# Designing a nanobody against a cubilin CUB domain

This site on a CUB domain of human cubilin sets small hydrophobic side chains and a pair of prolines among acidic loops and exposed backbone. A binder has to cover the nonpolar surface while compensating any polar group that it cuts off from water.

Target sequence: CGGNVYIHDADSAGYVTSPNHPHNYPPHADCIWILAAPPETRIQLQFEDRFDIEVTPNCTSNYLELRDGVDSDAPILSKFCGTSLPSSQWSSGEVMYLRFRSDNSPTHVGFKAKYSIA

Starting nanobody sequence: QLQLVESGGGLVQAGGSLRLSCTASGRDLPMGWFRQGPGKEREFVALIFSGIGYTYYADSVKGRFTISRDNAKNTLYLQMNSLKSEDTAVYYCAANSSSTSRFFDNLYWGKGTRVTVSS

The two are predicted to dock like this:
């Protein structure tokens, strides 16, 4: 799971999902995506369908984490768990970092996010 | 401290080839080439972020130029094929100084190497 996603132009929209989507994600997942877009563009993530990641306090053990940059040291944009569908998320520039983690807890449908550029 | 030193510029006939090099001390961060032609503003040529296998080219050079990086030698390359007179410019190596969400934010610049394409 995970990988590098290259968004070449406005017509290159696509999806990032939890593993096995629309089936439940597996336990012990650790998926990292790097989204990269053309110079002078920004990346949008729009969440679709159901969102369901096992709830833990402060989303510590099961989460989707977004960062504004190239790696885990980049400024955090958001960190999600639970059942509320997230609002659209935006990078400030051409790169966005995504990490999905799950532990031994019960699993759920996870997420489906559409990436696009503006 | 990041230091960038370009080389490989020169005079070449149209249709010819030239390979630019840029030595870069420091970390594996996004790097690129820019150029400034006579009477023009500096423009983007090519970008590489080897850590994720990402390259991107300006439309004017796509298919003719190839950017690459040899991490063992800390050297960025620009292979320029099928050169045209409009490729005449001073070529600058550039590198991002941090892990921001922008490839072209807080760039360090080289001093440039001149490429002249004659007809």

All structures and binding effects described here were computed, and none was tested experimentally. Residues are numbered sequentially along each chain, without an antibody numbering scheme. A script chose the substitutions, always in the nanobody. Each design was built on and compared with the template, meaning the best design up to that point.

## CDR2 and the base of CDR3

Phe49Leu/Phe104Leu was predicted to impair binding severely. In the template, Phe49 of CDR2 rested against target Val70, and Phe104 of CDR3 against target Pro39. Leucine is hydrophobic too, but may have covered too little surface at one or both sites. The variant could not be placed reliably on the target, so its contacts were unknown.

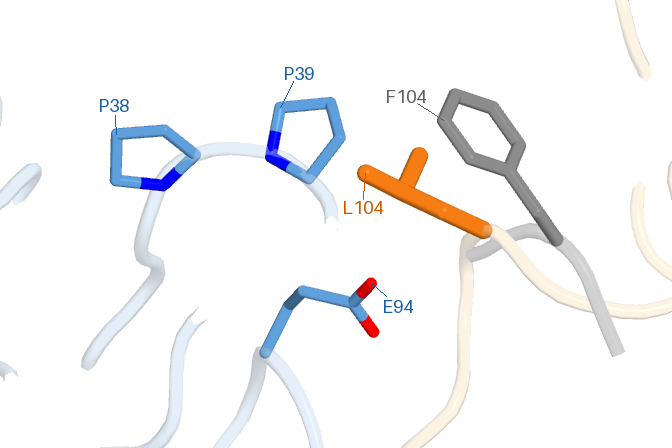
Phe104Leu is shown near target Pro38, Pro39 and Glu94, with the old side chain in gray, the new one in orange and target residues in blue. In every panel, a dashed line is a polar contact in that particular model; the discussion ignores those that don't recur across predictions.

Gly53Glu/Tyr54Lys came out far behind in the prediction. In CDR2, Gly53 had only grazed target Tyr6, while Tyr54 lay against target Tyr6 and Ala36 and hydrogen-bonded to the backbone of Ala37. No dependable complex emerged. Losing the ring and bringing charges to this largely nonpolar patch were both plausible causes.

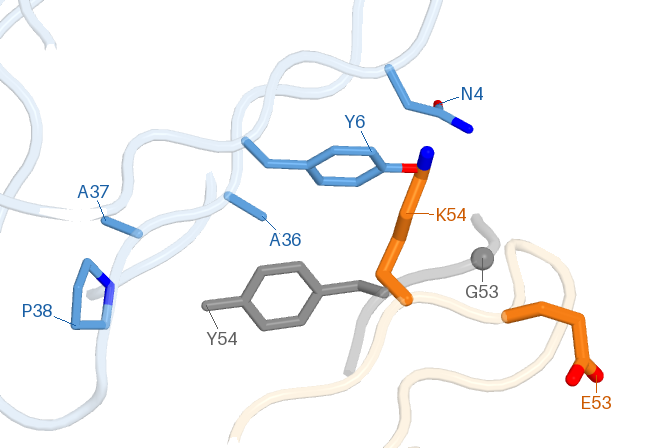
Gly53Glu/Tyr54Lys is overlaid on the template's pose beside target Asn4, Tyr6, Ala36 and Ala37.

The calculation strongly disfavored Asn96Asp/Asp105Gly. These positions, at opposite ends of CDR3, had made no persistent contact with the target, and the variant's placement was uncertain. The contacts therefore did not explain the result, although a change in loop shape was possible.

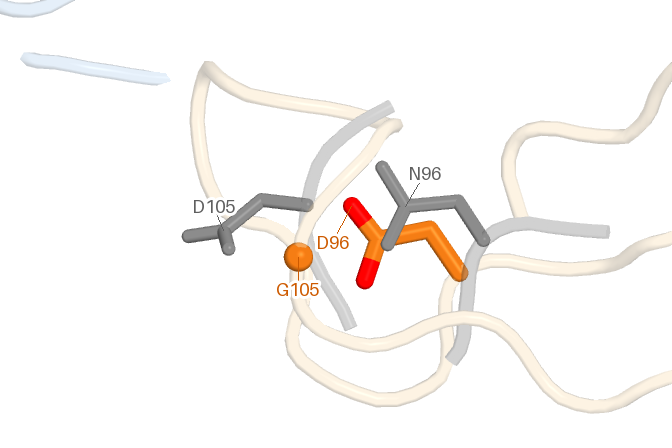
Asn96Asp/Asp105Gly is shown with no target residue near enough to be drawn.

Gly53Ala/Phe104Val underperformed by a wide margin in silico. Alanine added a methyl group near target Tyr6 and restricted a backbone that may have needed glycine's freedom. Valine offered less reach than the ring that had met target Pro39. Without a trustworthy model of the complex, either remained a possible cause.

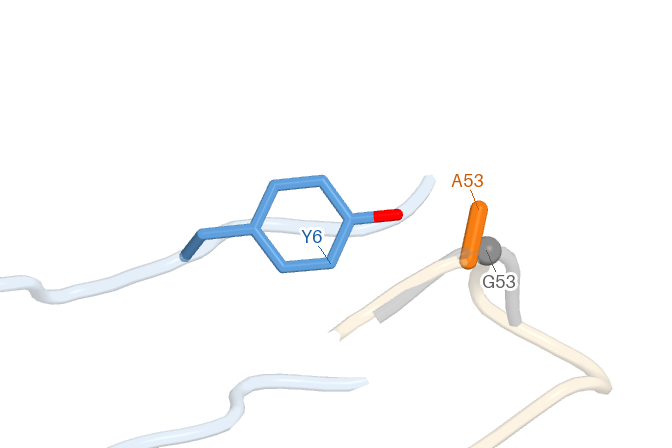
Gly53Ala is shown next to target Tyr6.

Predicted affinity was much lower for Ile52Glu/Tyr54Val. Ile52 of CDR2 had leaned on target Ile34 while its backbone hydrogen-bonded to target Asn4 and Tyr6. The variant had no well-defined binding mode. A carboxylate was probably a poor partner for Ile34, and valine may have been too short to span target Tyr6 and Ala36.

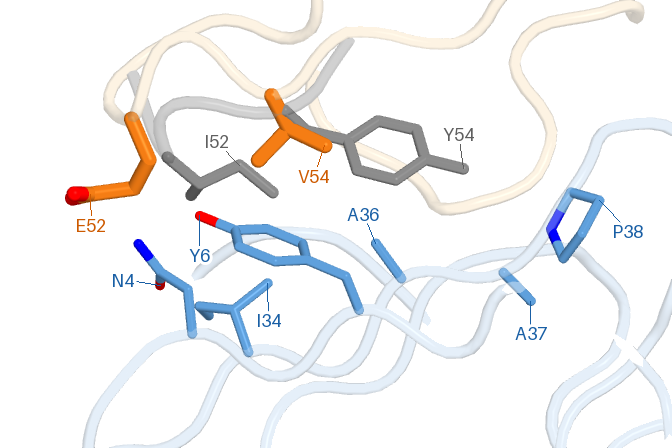
Ile52Glu/Tyr54Val is overlaid on the template's pose near target Asn4, Tyr6, Ile34 and Ala36.

Pro30Arg/Ile52Phe outperformed the starting nanobody in silico and became the template. Arg30 in CDR1 reached target Val70, whereas proline had had no lasting contact. Phe52 lay against target Asn4 and Ile34, without the backbone hydrogen bonds of Ile52.

Elsewhere, binder Leu29 met target Val70, binder Phe49 met target Val95, and binder Ser99 formed a backbone hydrogen bond with Val70. Binder Tyr54 and Ser101 lost hydrogen bonds to target Ala37 and Ser92, respectively, and binder Phe103 lost its packing against target Glu94. Broader nonpolar coverage may have outweighed these losses, though neither substitution could be credited alone.

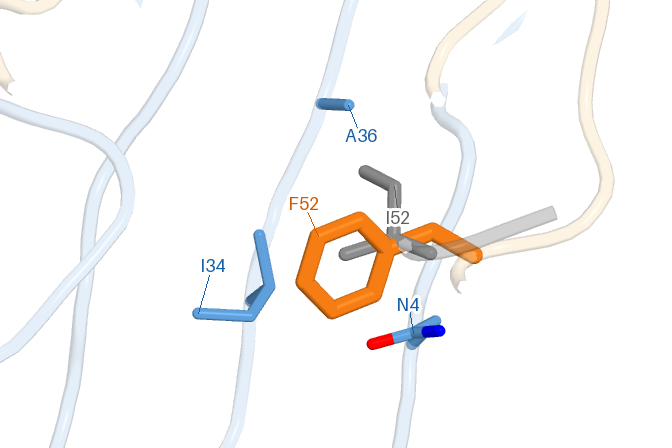
Ile52Phe is shown with target Asn4, Ile34 and Ala36.

## The middle of CDR3 and the flanking nonpolar patches

Tyr56Ile/Ser101Asp was heavily disfavored by the calculation. Tyr56, at the edge of CDR2, had covered target Pro38 and Pro39. Ser101 of CDR3 had nestled among target Asp68, Gly93, Glu94 and Val95, held by side-chain and backbone hydrogen bonds. The variant could not be positioned with confidence. Aspartate would be expected to repel the nearby acids, and isoleucine may have fitted the prolines less well than a flat ring.

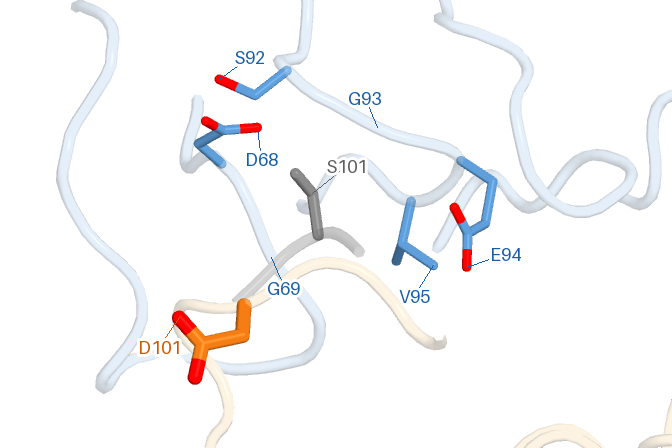
Ser101Asp is overlaid on the template's pose among target Asp68, Gly93, Glu94 and Val95.

Ser101Lys/Arg102Thr fell far behind the template in the prediction. It replaced both the enclosed serine and the arginine that had rested on target Ser92, and gave no reliable complex. Lysine might seem a good match for target Asp68 and Glu94, but the poor results with both charges suggested that space mattered more at position 101. Each had, however, come with another substitution.

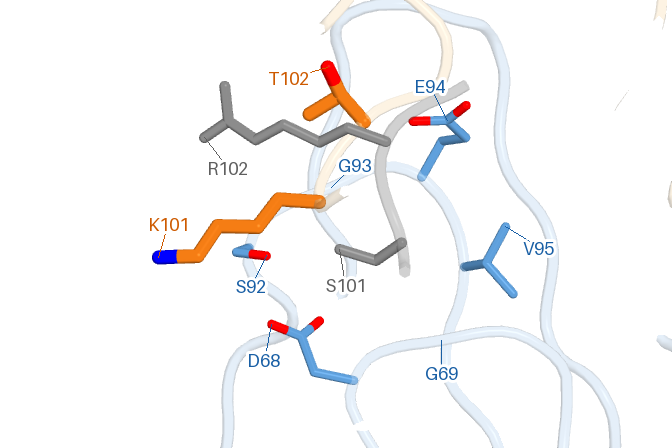
Ser101Lys/Arg102Thr is shown near target Asp68, Ser92, Gly93 and Glu94.

Arg30Trp/Tyr54Met was predicted to impair binding. Trp30 still met target Val70, and Met54 still met target Tyr6. Around them, binder Ser99 lost its backbone bond to Val70 and its contact with target Asp73, and binder Leu47 left target Pro39. New contacts with target Ala37, Pro39 and Ser92 apparently did not compensate. The bulky tryptophan may have displaced CDR3 from the Val70 loop.

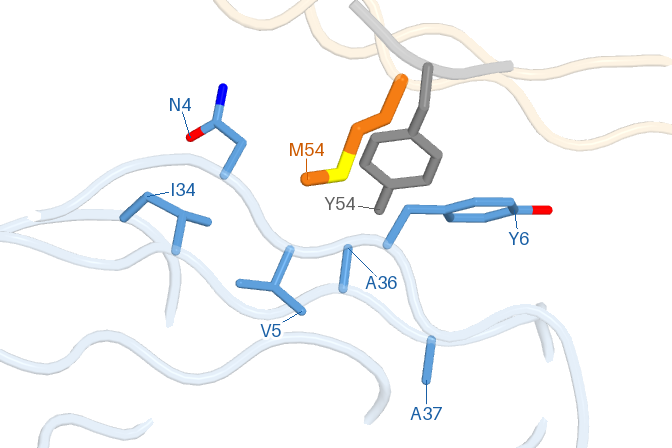
Tyr54Met is shown beside target Asn4, Val5, Tyr6 and Ala36.

With Ser99Asp/Ser101Thr, predicted affinity was far lower. Besides its backbone bond to target Val70, Ser99 had hydrogen-bonded to target Asp71 and touched Asp73 and Ala74. Aspartate would bring another negative charge to that acidic loop, and threonine would add a methyl group to the snug site at 101. These remained inferences, as the variant's binding geometry was unresolved.

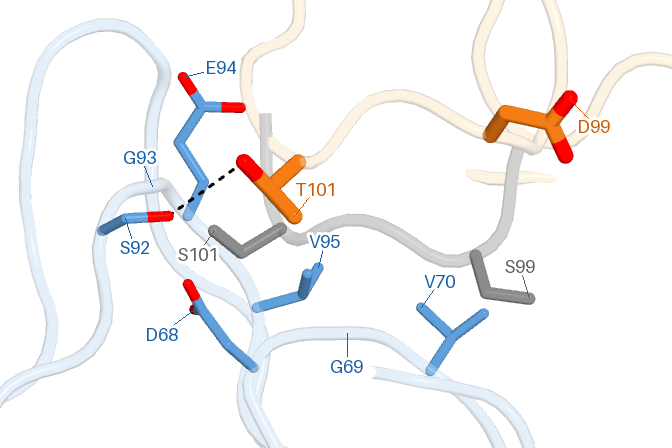
Ser99Asp/Ser101Thr is shown with target Asp68, Val70, Gly93 and Glu94.

Leu29Asn/Ser101Thr greatly underperformed in silico. Asn29 in CDR1 kept leucine's contact with target Val70, though with a polar side chain. Thr101 retained the backbone bond to target Glu94 and gained a hydrogen bond to Ser92, but lost serine's bonds to Asp68 and Gly93. Binder Ser99 also lost its bonds to target Val70 and Asp71 and its contact with Asp73. Even an added methyl group may thus have unseated CDR3, although Asn29 could have contributed.

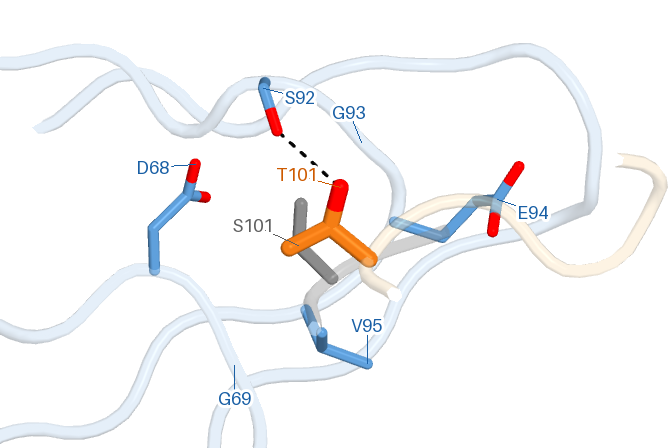
Ser101Thr is shown among target Asp68, Ser92, Gly93, Glu94 and Val95.

## The Tyr6 strand, the proline pair and the Val70 loop

Tyr54Phe/Phe104Arg came out ahead in the prediction, and both substitutions were carried forward. Tyr54 had contacted only target Tyr6 in the template, whereas Phe54 lay across Asn4, Val5, Tyr6 and Ala36. Arg104 gave up contact with target Pro39 and formed a salt bridge with Glu40, which the ring had merely touched. Binder Phe44 reached Pro39, and binder Tyr56 gained contacts with target Ala36 and Ala37. Removing the hydroxyl may have let the ring at 54 settle closer, but its share could not be separated from that of the new charge pair.

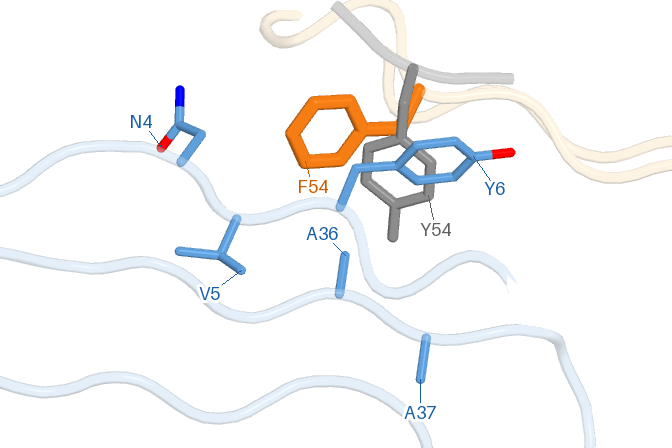
Tyr54Phe is shown with target Asn4, Val5, Tyr6 and Ala36.

Leu47Ala/Ser99Asp was predicted to impair binding greatly. Shortening Leu47, just before CDR2, removed its contact with target Pro39, and binder Phe49 came away from target Ala36 and Val95. Asp99 kept the backbone bond to target Val70 and bonded to the backbone of Ala74, but its charge sat close to Asp71 and Asp73. Repulsion and lost hydrophobic contact were both likely costs.

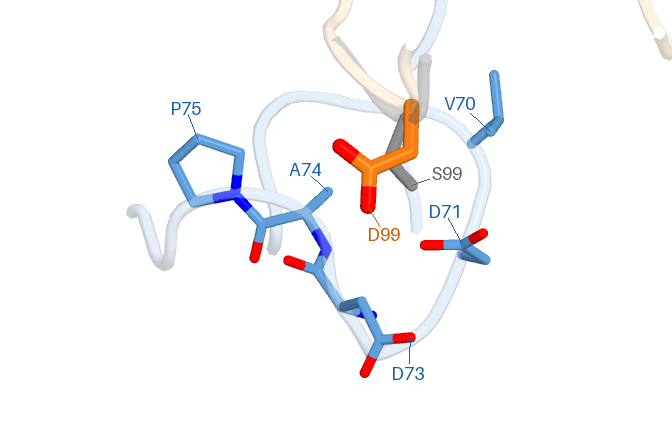
Ser99Asp is shown beside target Val70, Asp71, Asp73 and Ala74.

The calculation disfavored Arg27Asn/Phe54Gln. Position 27 in CDR1 had no stable target contact with either side chain. Gln54 kept only target Tyr6 from the patch that phenylalanine had covered, and binder Arg30 lost target Val70. Replacing a broad ring with a flexible amide was the more evident explanation, though removing a positive charge opposite an acidic target could also have mattered.

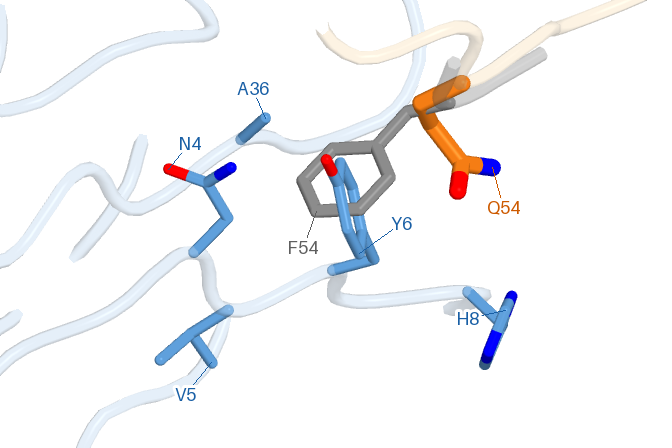
Phe54Gln is shown near target Asn4, Val5, Tyr6 and Ala36.

Arg30Tyr/Phe52Leu had much lower predicted affinity than the template. Tyr30 touched target Val95 as well as Val70, while Leu52 kept target Ile34 but lost Asn4. Binder Ser101 exchanged its hydrogen bond to the Val95 backbone for simple packing, and binder Arg102 gained a bond to the backbone of target Ser92. Reduced coverage at 52 may have contributed, but these modest shifts did not fully explain so large a drop.

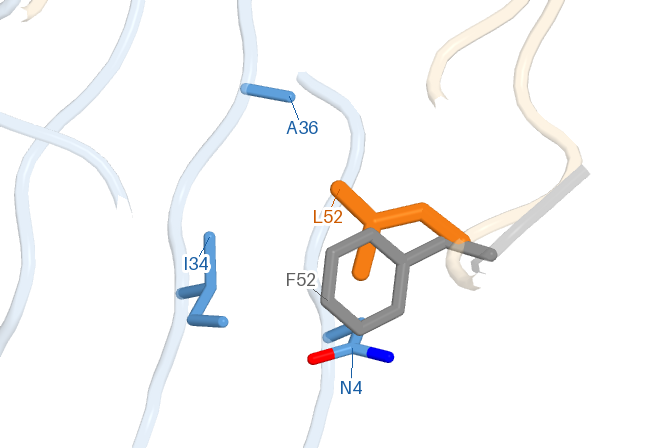
Phe52Leu is shown with target Asn4, Ile34 and Ala36.

Leu29Glu/Ser99Lys came out behind in the prediction. Glu29 lost leucine's contact with target Val70. Lys99 kept the backbone bond to Val70 and formed a salt bridge with target Asp71, but no longer lay against Asp73 and Ala74. Binder Thr100 and Arg102 gained contacts with target Pro75 and Ser92, respectively. The salt bridge apparently could not offset the lost packing or the acid introduced at 29.

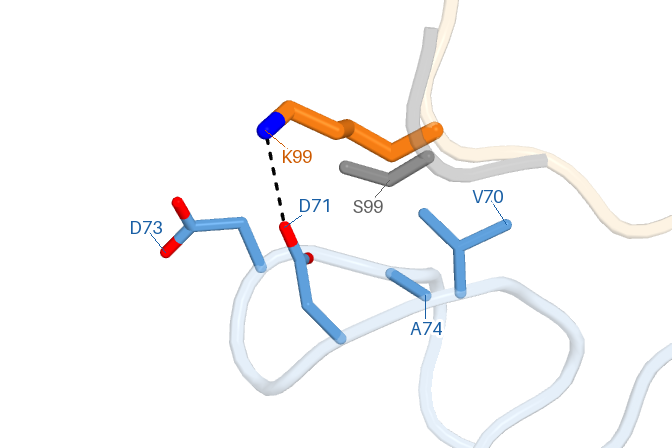
Ser99Lys is shown beside target Val70, Asp71, Asp73 and Ala74.

Tyr56Phe/Thr100Ser was predicted to improve binding and became the template. Phe56 gave up tyrosine's hydrogen bonds to the backbone of target Ile7, Ala36 and Ala37, yet stayed against Tyr6, Ala37, Pro38 and Pro39 and added packing with Ala36. Ser100, like threonine, only brushed target Asp68, Gly69 and Val70, while binder Ser101 traded a backbone bond with Asp68 for one with target Val95. The hydroxyl's bonds may not have repaid the cost of burying it, or the smaller residue at 100 may have eased the fit of CDR3.

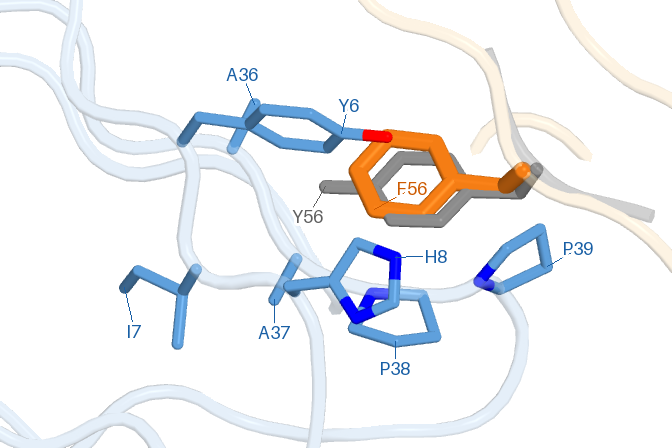
Tyr56Phe is shown with target Tyr6, Ala36, Ala37, Pro38 and Pro39.

## The whole interface

The best design overall was Pro30Arg/Ile52Phe/Tyr54Phe/Tyr56Phe/Thr100Ser/Phe104Arg, which far outperformed the starting nanobody in silico.

Final sequence: QLQLVESGGGLVQAGGSLRLSCTASGRDLRMGWFRQGPGKEREFVALIFSGFGFTFYADSVKGRFTISRDNAKNTLYLQMNSLKSEDTAVYYCAANSSSSSRFRDNLYWGKGTRVTVSS

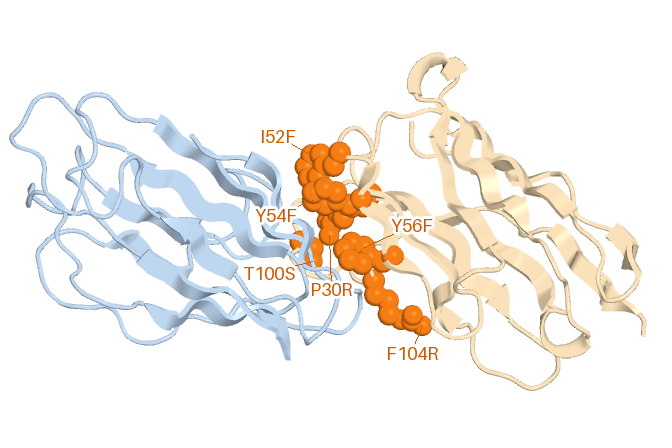
The final complex is shown with the target in pale blue, the binder in pale orange and the side chains that differ from the start as orange spheres.

The predictions favored an aromatic surface around CDR2, with phenylalanine at binder positions 52, 54 and 56 covering target Asn4 to Tyr6, Ile34 and Ala36 to Pro39. Binder Phe44 and Leu47 added contact with Pro39, Phe49 bridged target Ala36 and Val95, and binder Leu29 and Arg30 covered target Val70.

In CDR3, they favored small hydrogen-bonding side chains. Ser99 paired with the target loop from Val70 to Ala74, and Ser101 fitted between target Asp68 and Gly93 to Val95, supported by binder Arg102 and the backbone of Phe103. Arginine was accepted at 104, but its salt bridge was not among the final contacts, leaving its role uncertain.

The calculation disfavored designs with an acid at 99, anything larger than serine at 101, a replacement for Gly53, an aromatic ring at 30, or smaller or more polar side chains at 29, 47, 49, 52, 54 and 56. Because substitutions always came in pairs, each preference was an inference. Together they pointed to hydrophobic rings over the target's strands and prolines, and serines against its acidic loops.